Reading a nanobody interface edit by edit

The target is a RelE/ParE family toxin of a type II toxin-antitoxin system from Thermoleophilia: MANDEPRAAMVAGPDGREVVLLARIRKDKIARDHPELVDRLDAVIETVAKPDHFEPDALPARTRFYRRNVGPSRWLMVVVSYEQQPTRIITALANRKDPKRWKP

The starting binder is a 114-residue nanobody: QVQLQESGGGLVQAGGSLRLSCAASGSVGDIQMAGWYRQAPGKQREFVAISIFDAGYYAGSVKGRFTISRDNAKNTVYLQMNSLEPEDTAVYYCNVYTRGVTYWGQGTQVTVSA

In silico complex, binder last:
């Protein structure tokens, strides 16, 4: 079960719910696919805790959390899934494009 | 700055329905996220539902029975609760996230009798 997996981090999101980053996701998804974020765990966590913007993902039960100008790109995007307990980060990436529903 | 007032709770028989409302007043601004939570005696507060834009997300125990919705013109968030079970008995709280701050209501009691 996902509850038995080591956790790299835990953070409360804007609604006060705990969101976890599994060690496997940090290592096998984020570090592998987005090596520029390996040393930016604090920024990934803060993006969930204090997002500048967030909106639904194209896939159901997922939310995109965004923070602006925390490096290395204009946006840091963190995707959270509610499909399983505990609620978890499933990826993070740096993004130059404004979010689809962003209104400055 | 923002005040939340829940209403619509009460006593209902199993199988019944209730609609909770959460009215936001003050300097509300753009509600980015709204949610419903519940706390039964002796238990921790648990997630029920959240609304982000036009999407709703639900705890597994209420999925298919409860629907979160909003009326942005009235700054009001709703929870439609159908097919209620005694296990749904709790104080229900709403919250909203706006302008970087999470605000909580004071709660409304829902009691479902067998």
């Amino acid at each position: 079960m996902a509850n038995d997996e080591p956790r790299a981090a835990m953070v409360a999101g804007p609604d006060g719910r705990e969101v976890v980053l599994l060690a496997r996701i940090r290592k096998d998804k984020i570090a592998r696919d987005h090596p520029e974020l390996v040393d930016r765990l604090d920024a990934v966590i803060e993006t969930v805790a204090k997002p500048d913007h967030f909106e639904p993902d194209a896939l159901p039960a997922r939310t995109r959390f965004y923070r602006r100008n925390v490096g290395p790109s204009r946006w840091l995007m963190v995707v959270v899934s509610y499909e399983q307990q505990p609620t978890r980060i499933i990826t993070a990436l740096a993004n130059r494009k404004d979010p689809k529903r962003w209104k400055p | 700055q923002v005040q939340l007032q829940e209403s619509g709770g009460g006593l209902v028989q199993a199988g019944g329905s209730l609609r909770l409302s959460c009215a936001a007043s003050g300097s509300v601004g753009d509600i980015q996220m709204a949610g419903w939570y519940r706390q039964a005696p002796g238990k921790q507060r648990e997630f029920v539902a959240i609304s982000i834009f036009d999407a709703g997300y639900y705890a597994g125990s209420v999925k298919g029975r409860f629907t979160i919705s909003r009326d942005n013109a009235k700054n009001t968030v709703y929870l439609q609760m159908n097919s209620l079970e005694p296990e749904d008995t709790a104080v229900y709280y709403c919250n909203v996230y706006t302008r970087g701050v999470t605000y909580w209501g004071q709660g409304t009691q829902v009691t479902v009798s067998a």

The target site includes a loop carrying Pro14 and Asp15, a strand running through Phe54 and Pro56, and nearby Tyr82 and Arg101. All structures and binding effects here are computed, not measured. Numbering is sequential along each chain, not by an antibody scheme. Edited residues belong to the binder, and the residues they touch belong to the target.

The first variant changes isoleucine 31 to asparagine in CDR1 and phenylalanine 53 to glutamate in CDR2. Ile31 has no steady contact, while Phe53 lies against His53, Glu55, Pro56 and Arg101. Is affinity gained or lost?

Prediction: A large gain, and both edits carry forward. Asn31 rests on Phe54 and hydrogen-bonds to its backbone, Glu53 touches Pro56, and the binder's Asp30 gains a salt bridge to Lys103. Polar groups probably suit this strand edge, though neither edit can be credited alone.

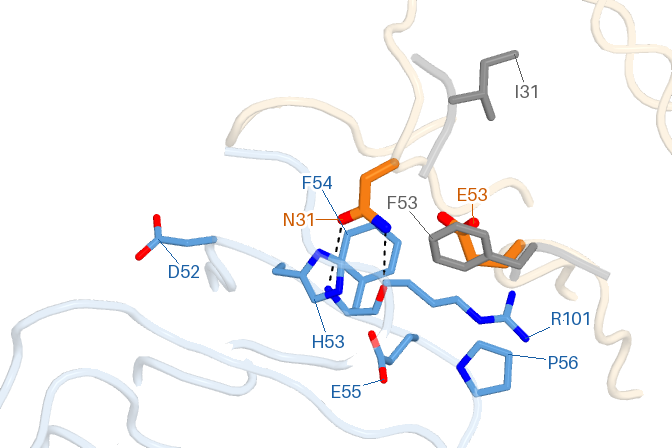
Asn31 and Glu53 near target Phe54, Pro56 and Arg101, with old side chains gray, new ones orange and target residues blue. In every panel, a dashed line is a polar contact in that particular model; the text counts only contacts that most of the models share.

In CDR2, Ile52 touches Phe54, Glu55, Thr63 and Tyr82. Would changing isoleucine 52 to methionine bind better or worse than the best design so far?

Prediction: Worse. Methionine reaches Pro56 but gives up Glu55 and Tyr82. A flexible chain may fit less snugly than a branched one.

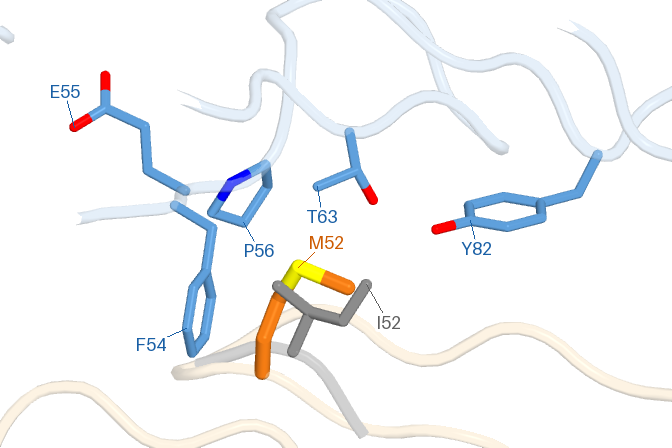
Met52 beside target Phe54, Pro56 and Thr63.

In CDR1, Gln32 only grazes Phe54, while Met33 sits among Pro14, Asp15, Phe54 and Phe65. Which way does binding move with glutamine 32 to isoleucine and methionine 33 to phenylalanine?

Prediction: Upward, and both edits stay. Each keeps the same neighbours, and the binder's Asn31 adds a hydrogen bond to His53. A ring plausibly fills this partly aromatic pocket better.

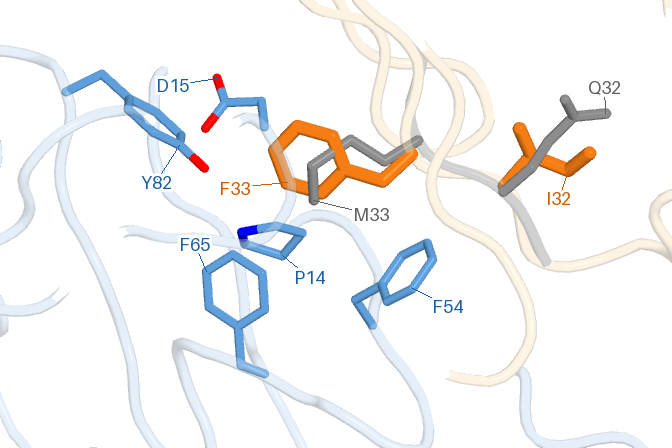
Ile32 and Phe33 near target Pro14, Phe54 and Phe65.

Ala34, also in CDR1, makes no lasting target contact. Does alanine 34 to valine gain or lose affinity?

Prediction: It gains, and valine is kept. It makes no steady contact either, but the binder's Ile52 now packs against Phe54 and Pro56, and its Asn95 against Asp15. The effect may be indirect, through firmer packing within the nanobody.

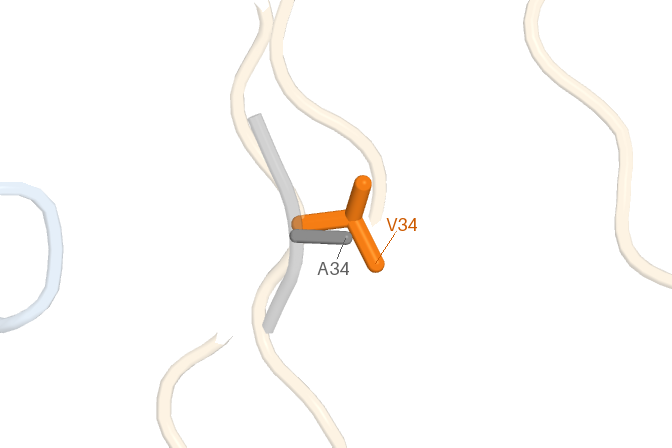
Val34 replacing alanine, with no target residue close enough to draw.

Tyr57 in CDR2 lies against Ala61 and Tyr82, hydrogen-bonding to the latter's backbone, and Thr102 in CDR3 bonds to the Pro14 backbone. Is binding better or worse with tyrosine 57 to tryptophan and threonine 102 to serine?

Prediction: Worse. Serine keeps its bond, but tryptophan, while reaching Glu83, loses the one to Tyr82. The binder's Asn95 also loses its bond to the Asp15 backbone. These lost bonds may explain the drop.

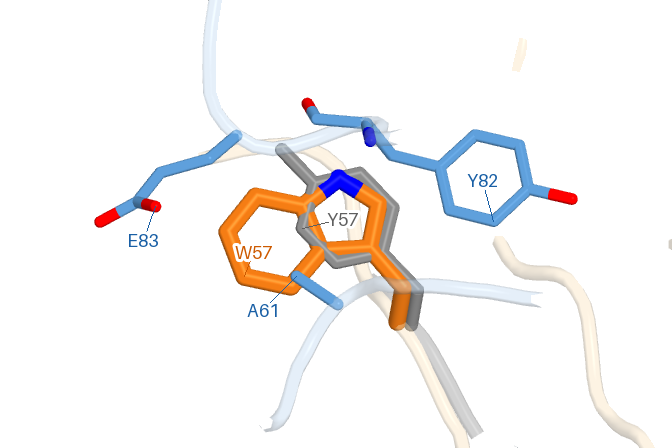
Trp57 beside target Ala61, Tyr82 and Glu83.

Asn31 now bonds to His53 and the Phe54 backbone, while Glu53 touches Pro56 and forms a salt bridge with Arg101. Where does binding go with asparagine 31 to isoleucine and glutamate 53 to phenylalanine?

Prediction: Sharply downward, with no reliable binding pose. Neither restored side chain can make those polar links, which likely matters.

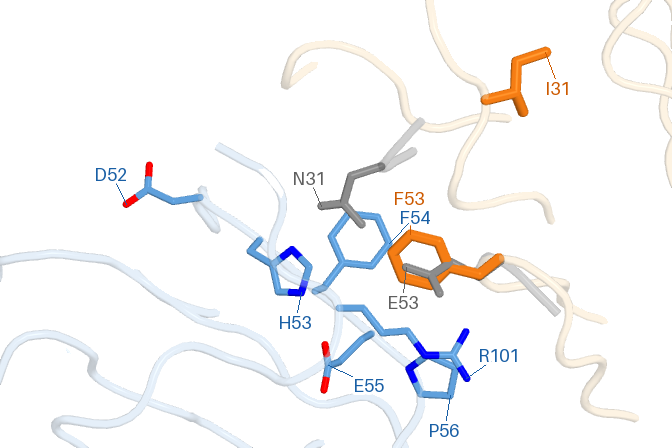
Ile31 and Phe53 near target His53, Phe54 and Arg101.

Asp54 in CDR2 also pairs with Arg101, and Tyr57 holds Ala61 and Tyr82. Do aspartate 54 to proline and tyrosine 57 to leucine gain or lose affinity?

Prediction: A large loss. Proline merely brushes Pro60, and leucine touches only Tyr82. A salt bridge and a backbone hydrogen bond disappear together, so either edit could be responsible.

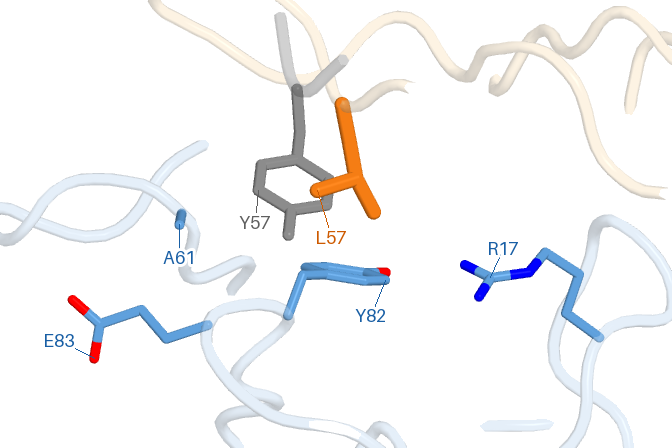
Leu57 with target Ala61 and Tyr82.

Asn95 in CDR3 rests on Asp15 and bonds to its backbone. Would asparagine 95 to aspartate bind better or worse?

Prediction: Far worse, and the complex becomes uncertain. Aspartate is nearly the same shape, but it lacks the amide's hydrogen-bond donor and probably repels the negative Asp15.

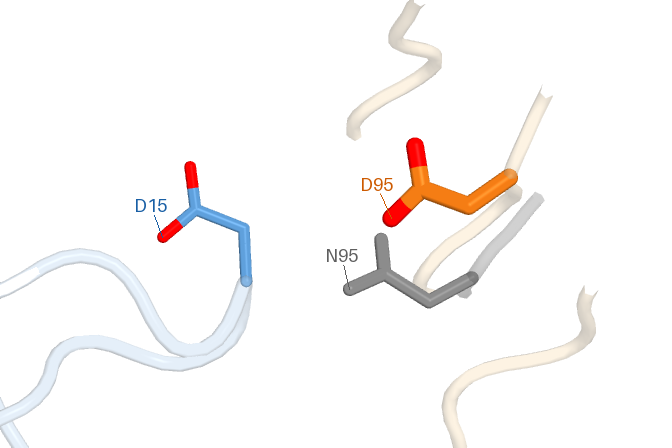
Asp95 next to target Asp15.

Asn31 bonds to His53 and Phe54, and Ile52 covers Phe54, Glu55, Pro56 and Thr63. Which direction follows from asparagine 31 to alanine with isoleucine 52 to asparagine?

Prediction: Steeply down, without a dependable pose. Alanine cannot make the side-chain bonds, and asparagine puts a polar group on a largely nonpolar patch. Both may contribute.

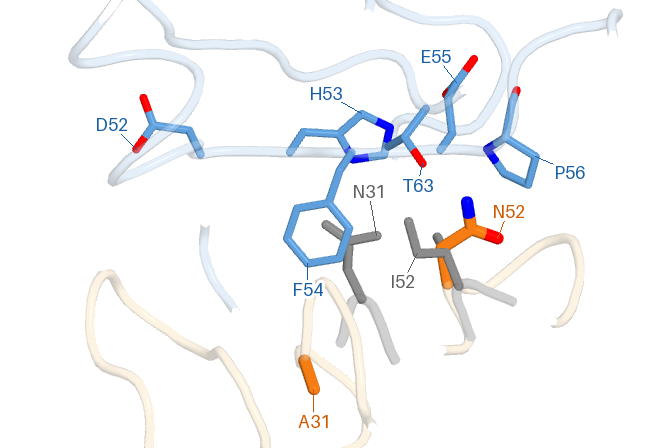
Ala31 and Asn52, overlaid on the earlier pose, near target His53, Phe54 and Pro56.

With Ile52 on that same patch, does isoleucine 52 to leucine gain or lose affinity?

Prediction: It loses. Leucine touches the same residues, though the binder's Asn95 stops packing on Asp15. The contacts explain little, but as with methionine, isoleucine's branch near the backbone may be missed.

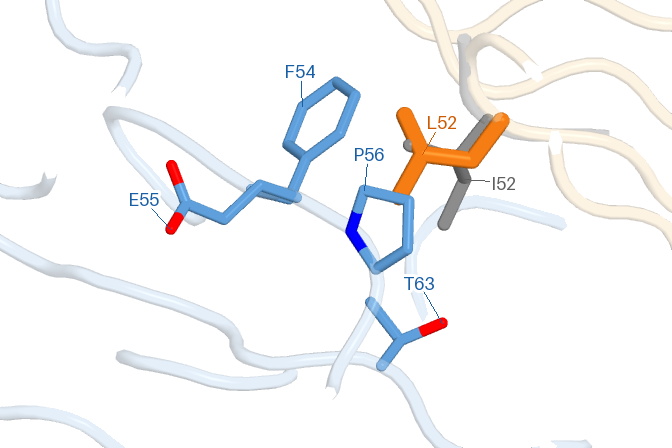
Leu52 against target Phe54, Glu55, Pro56 and Thr63.

Glu53 pairs with Arg101, and Thr102 bonds to the Pro14 backbone. Is binding better or worse with glutamate 53 to aspartate and threonine 102 to glutamate?

Prediction: Much worse, with no trustworthy placement. Aspartate may be too short for the salt bridge, while glutamate removes a hydroxyl and brings negative charge toward the Asp15 loop.

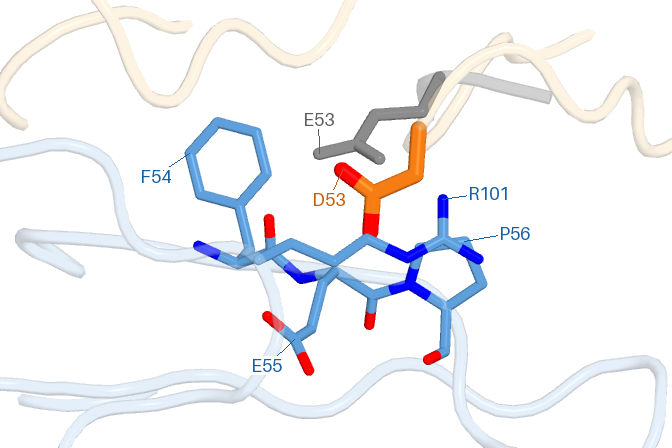
Asp53, overlaid on the earlier pose, near target Pro56 and Arg101.

Ile32 skims Phe54. Tyr97 in CDR3 packs against Pro14, Lys50, Pro51 and Phe54, and bonds to the Pro51 backbone. How does binding move with isoleucine 32 to tyrosine and tyrosine 97 to phenylalanine?

Prediction: Far downward, leaving the pose in doubt. Phe97 lacks the hydroxyl for that bond, though added bulk at 32 could also be responsible.

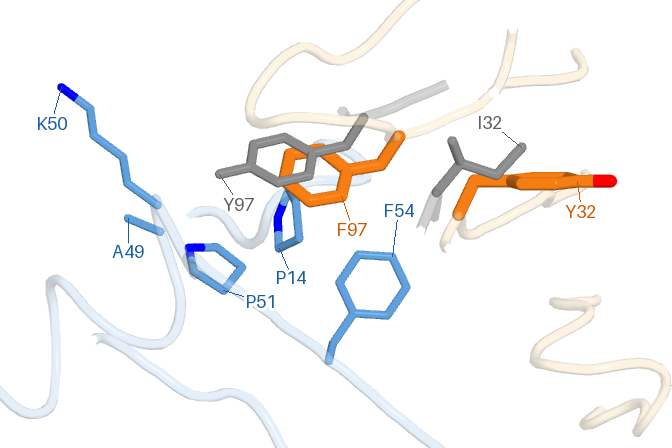
Tyr32 and Phe97 near target Pro14, Pro51 and Phe54.

Near Tyr97 and its Pro51 bond, the backbone of Gly100 bonds to Lys50. Do tyrosine 97 to tryptophan and glycine 100 to alanine gain or lose affinity?

Prediction: A heavy loss, with no clear docking position. Tryptophan also lacks the hydroxyl, and alanine may hinder a turn that needs glycine.

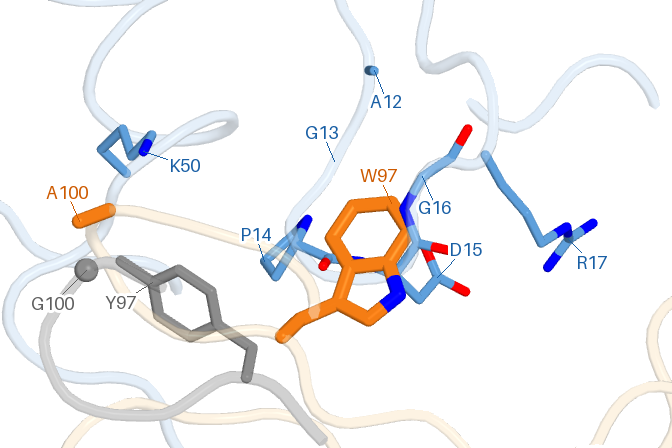
Trp97 and Ala100, overlaid on the earlier pose, near target Pro14, Asp15 and Lys50.

Phe33 sits among Pro14, Asp15, Phe54 and Phe65. Would phenylalanine 33 to methionine bind better or worse?

Prediction: Worse. Methionine keeps those neighbours, while the binder's Asn95 loses its packing on Asp15. This lone reversal suggests that the ring contributed to the earlier paired gain.

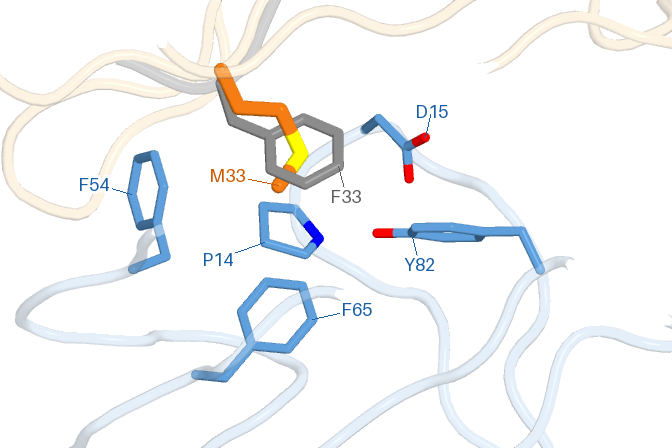
Met33 among target Pro14, Asp15, Phe54 and Phe65.

With Phe33 in that pocket and Glu53 paired with Arg101, which way do phenylalanine 33 to tryptophan and glutamate 53 to glutamine move binding?

Prediction: Strongly downward. Tryptophan keeps the pocket contacts, and glutamine hydrogen-bonds to Arg101 and the Phe54 backbone. Yet the salt bridge is gone, as is the bond from the binder's Asn95 to Asp15. Lost charge or crowding could outweigh the new contacts.

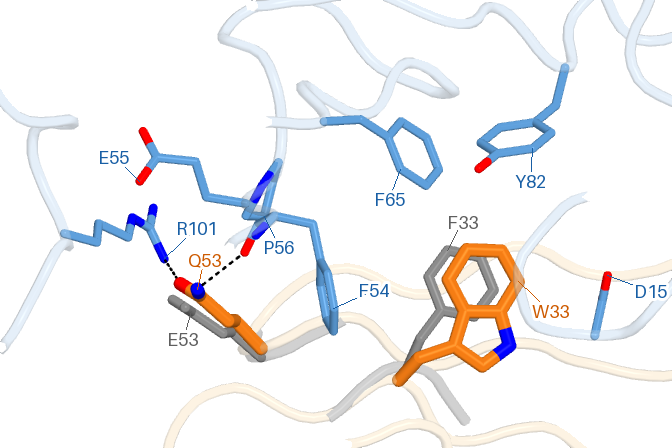
Trp33 and Gln53 near target Phe54, Phe65 and Arg101.

Asp54 pairs with Arg101, and Thr102 bonds to Pro14. Is affinity gained or lost with aspartate 54 to asparagine and threonine 102 to aspartate?

Prediction: Much is lost, and no convincing pose emerges. The pair removes a negative charge beside Arg101 and adds one near Asp15, both plausibly unfavorable.

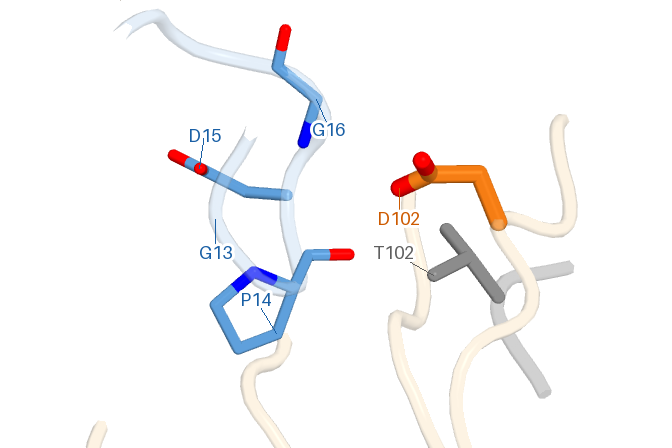
Asp102, overlaid on the earlier pose, near target Pro14 and Asp15.

Tyr57 touches Ala61 and bonds to the Tyr82 backbone. Would tyrosine 57 to proline bind better or worse?

Prediction: Far worse. Proline keeps only the packing on Tyr82, and the binder's Ala55 leaves Pro56. Like tryptophan and leucine, it misses the backbone bond, and it may also distort CDR2.

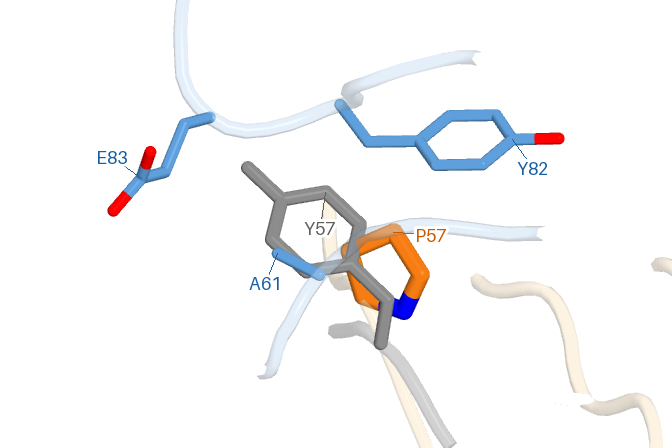
Pro57 near target Ala61 and Tyr82.

Glu53 pairs with Arg101, and Tyr97 touches Lys50 and bonds to Pro51. Where does binding go with glutamate 53 to serine and tyrosine 97 to tryptophan?

Prediction: A long way down. Serine still touches Pro56 but has no salt bridge. Tryptophan loses Lys50 and the Pro51 bond, and the binder's Asn95 leaves Asp15. Several polar anchors seem to fail together.

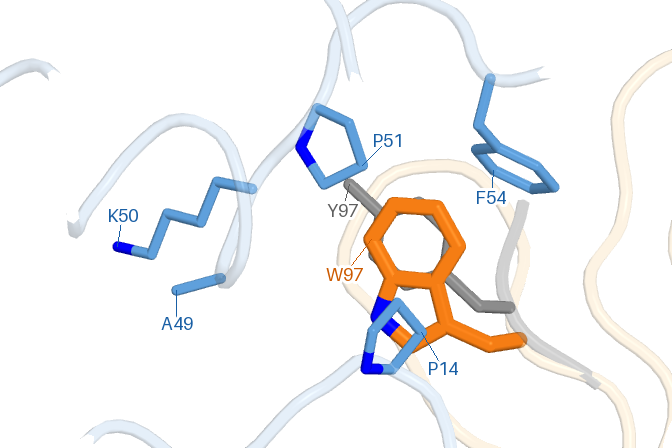
Trp97 beside target Pro14, Pro51 and Phe54.

The best design overall carries Asn31, Ile32, Phe33, Val34 and Glu53. It is predicted to bind far better than the start, with a confidently modelled interface: QVQLQESGGGLVQAGGSLRLSCAASGSVGDNIFVGWYRQAPGKQREFVAISIEDAGYYAGSVKGRFTISRDNAKNTVYLQMNSLEPEDTAVYYCNVYTRGVTYWGQGTQVTVSA

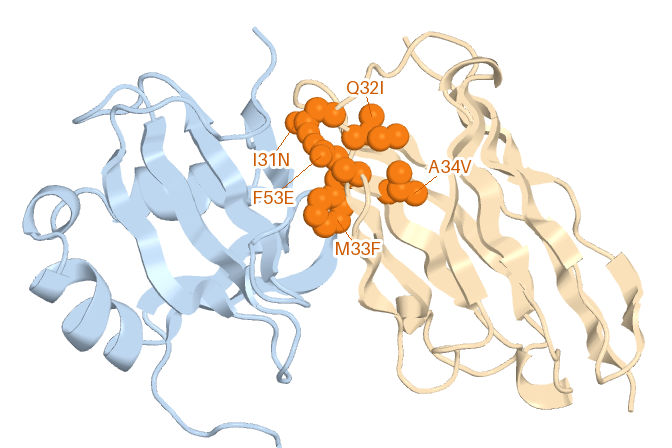
The final complex, with the target pale blue, the binder pale orange and changed side chains as orange spheres.

The predictions favor close nonpolar packing around the target's Phe54, from phenylalanine at binder position 33 and isoleucine at 52, with valine at 34 as indirect support. Around that, they favor hydrogen bonds to the target's backbone: Asn31 to Phe54, Tyr57 to Tyr82, Asn95 to Asp15, Tyr97 to Pro51 and Thr102 to Pro14. The binder's Glu53 and Asp54 supply negative charge for the target's Arg101, although evidence for these and for positions 31, 97 and 102 comes from paired edits.

The predictions argue against adding acids near the target's Asp15, removing them near Arg101, replacing the binder's tyrosines at 57 and 97, or assuming that a similar side chain touching the same residues will serve equally well.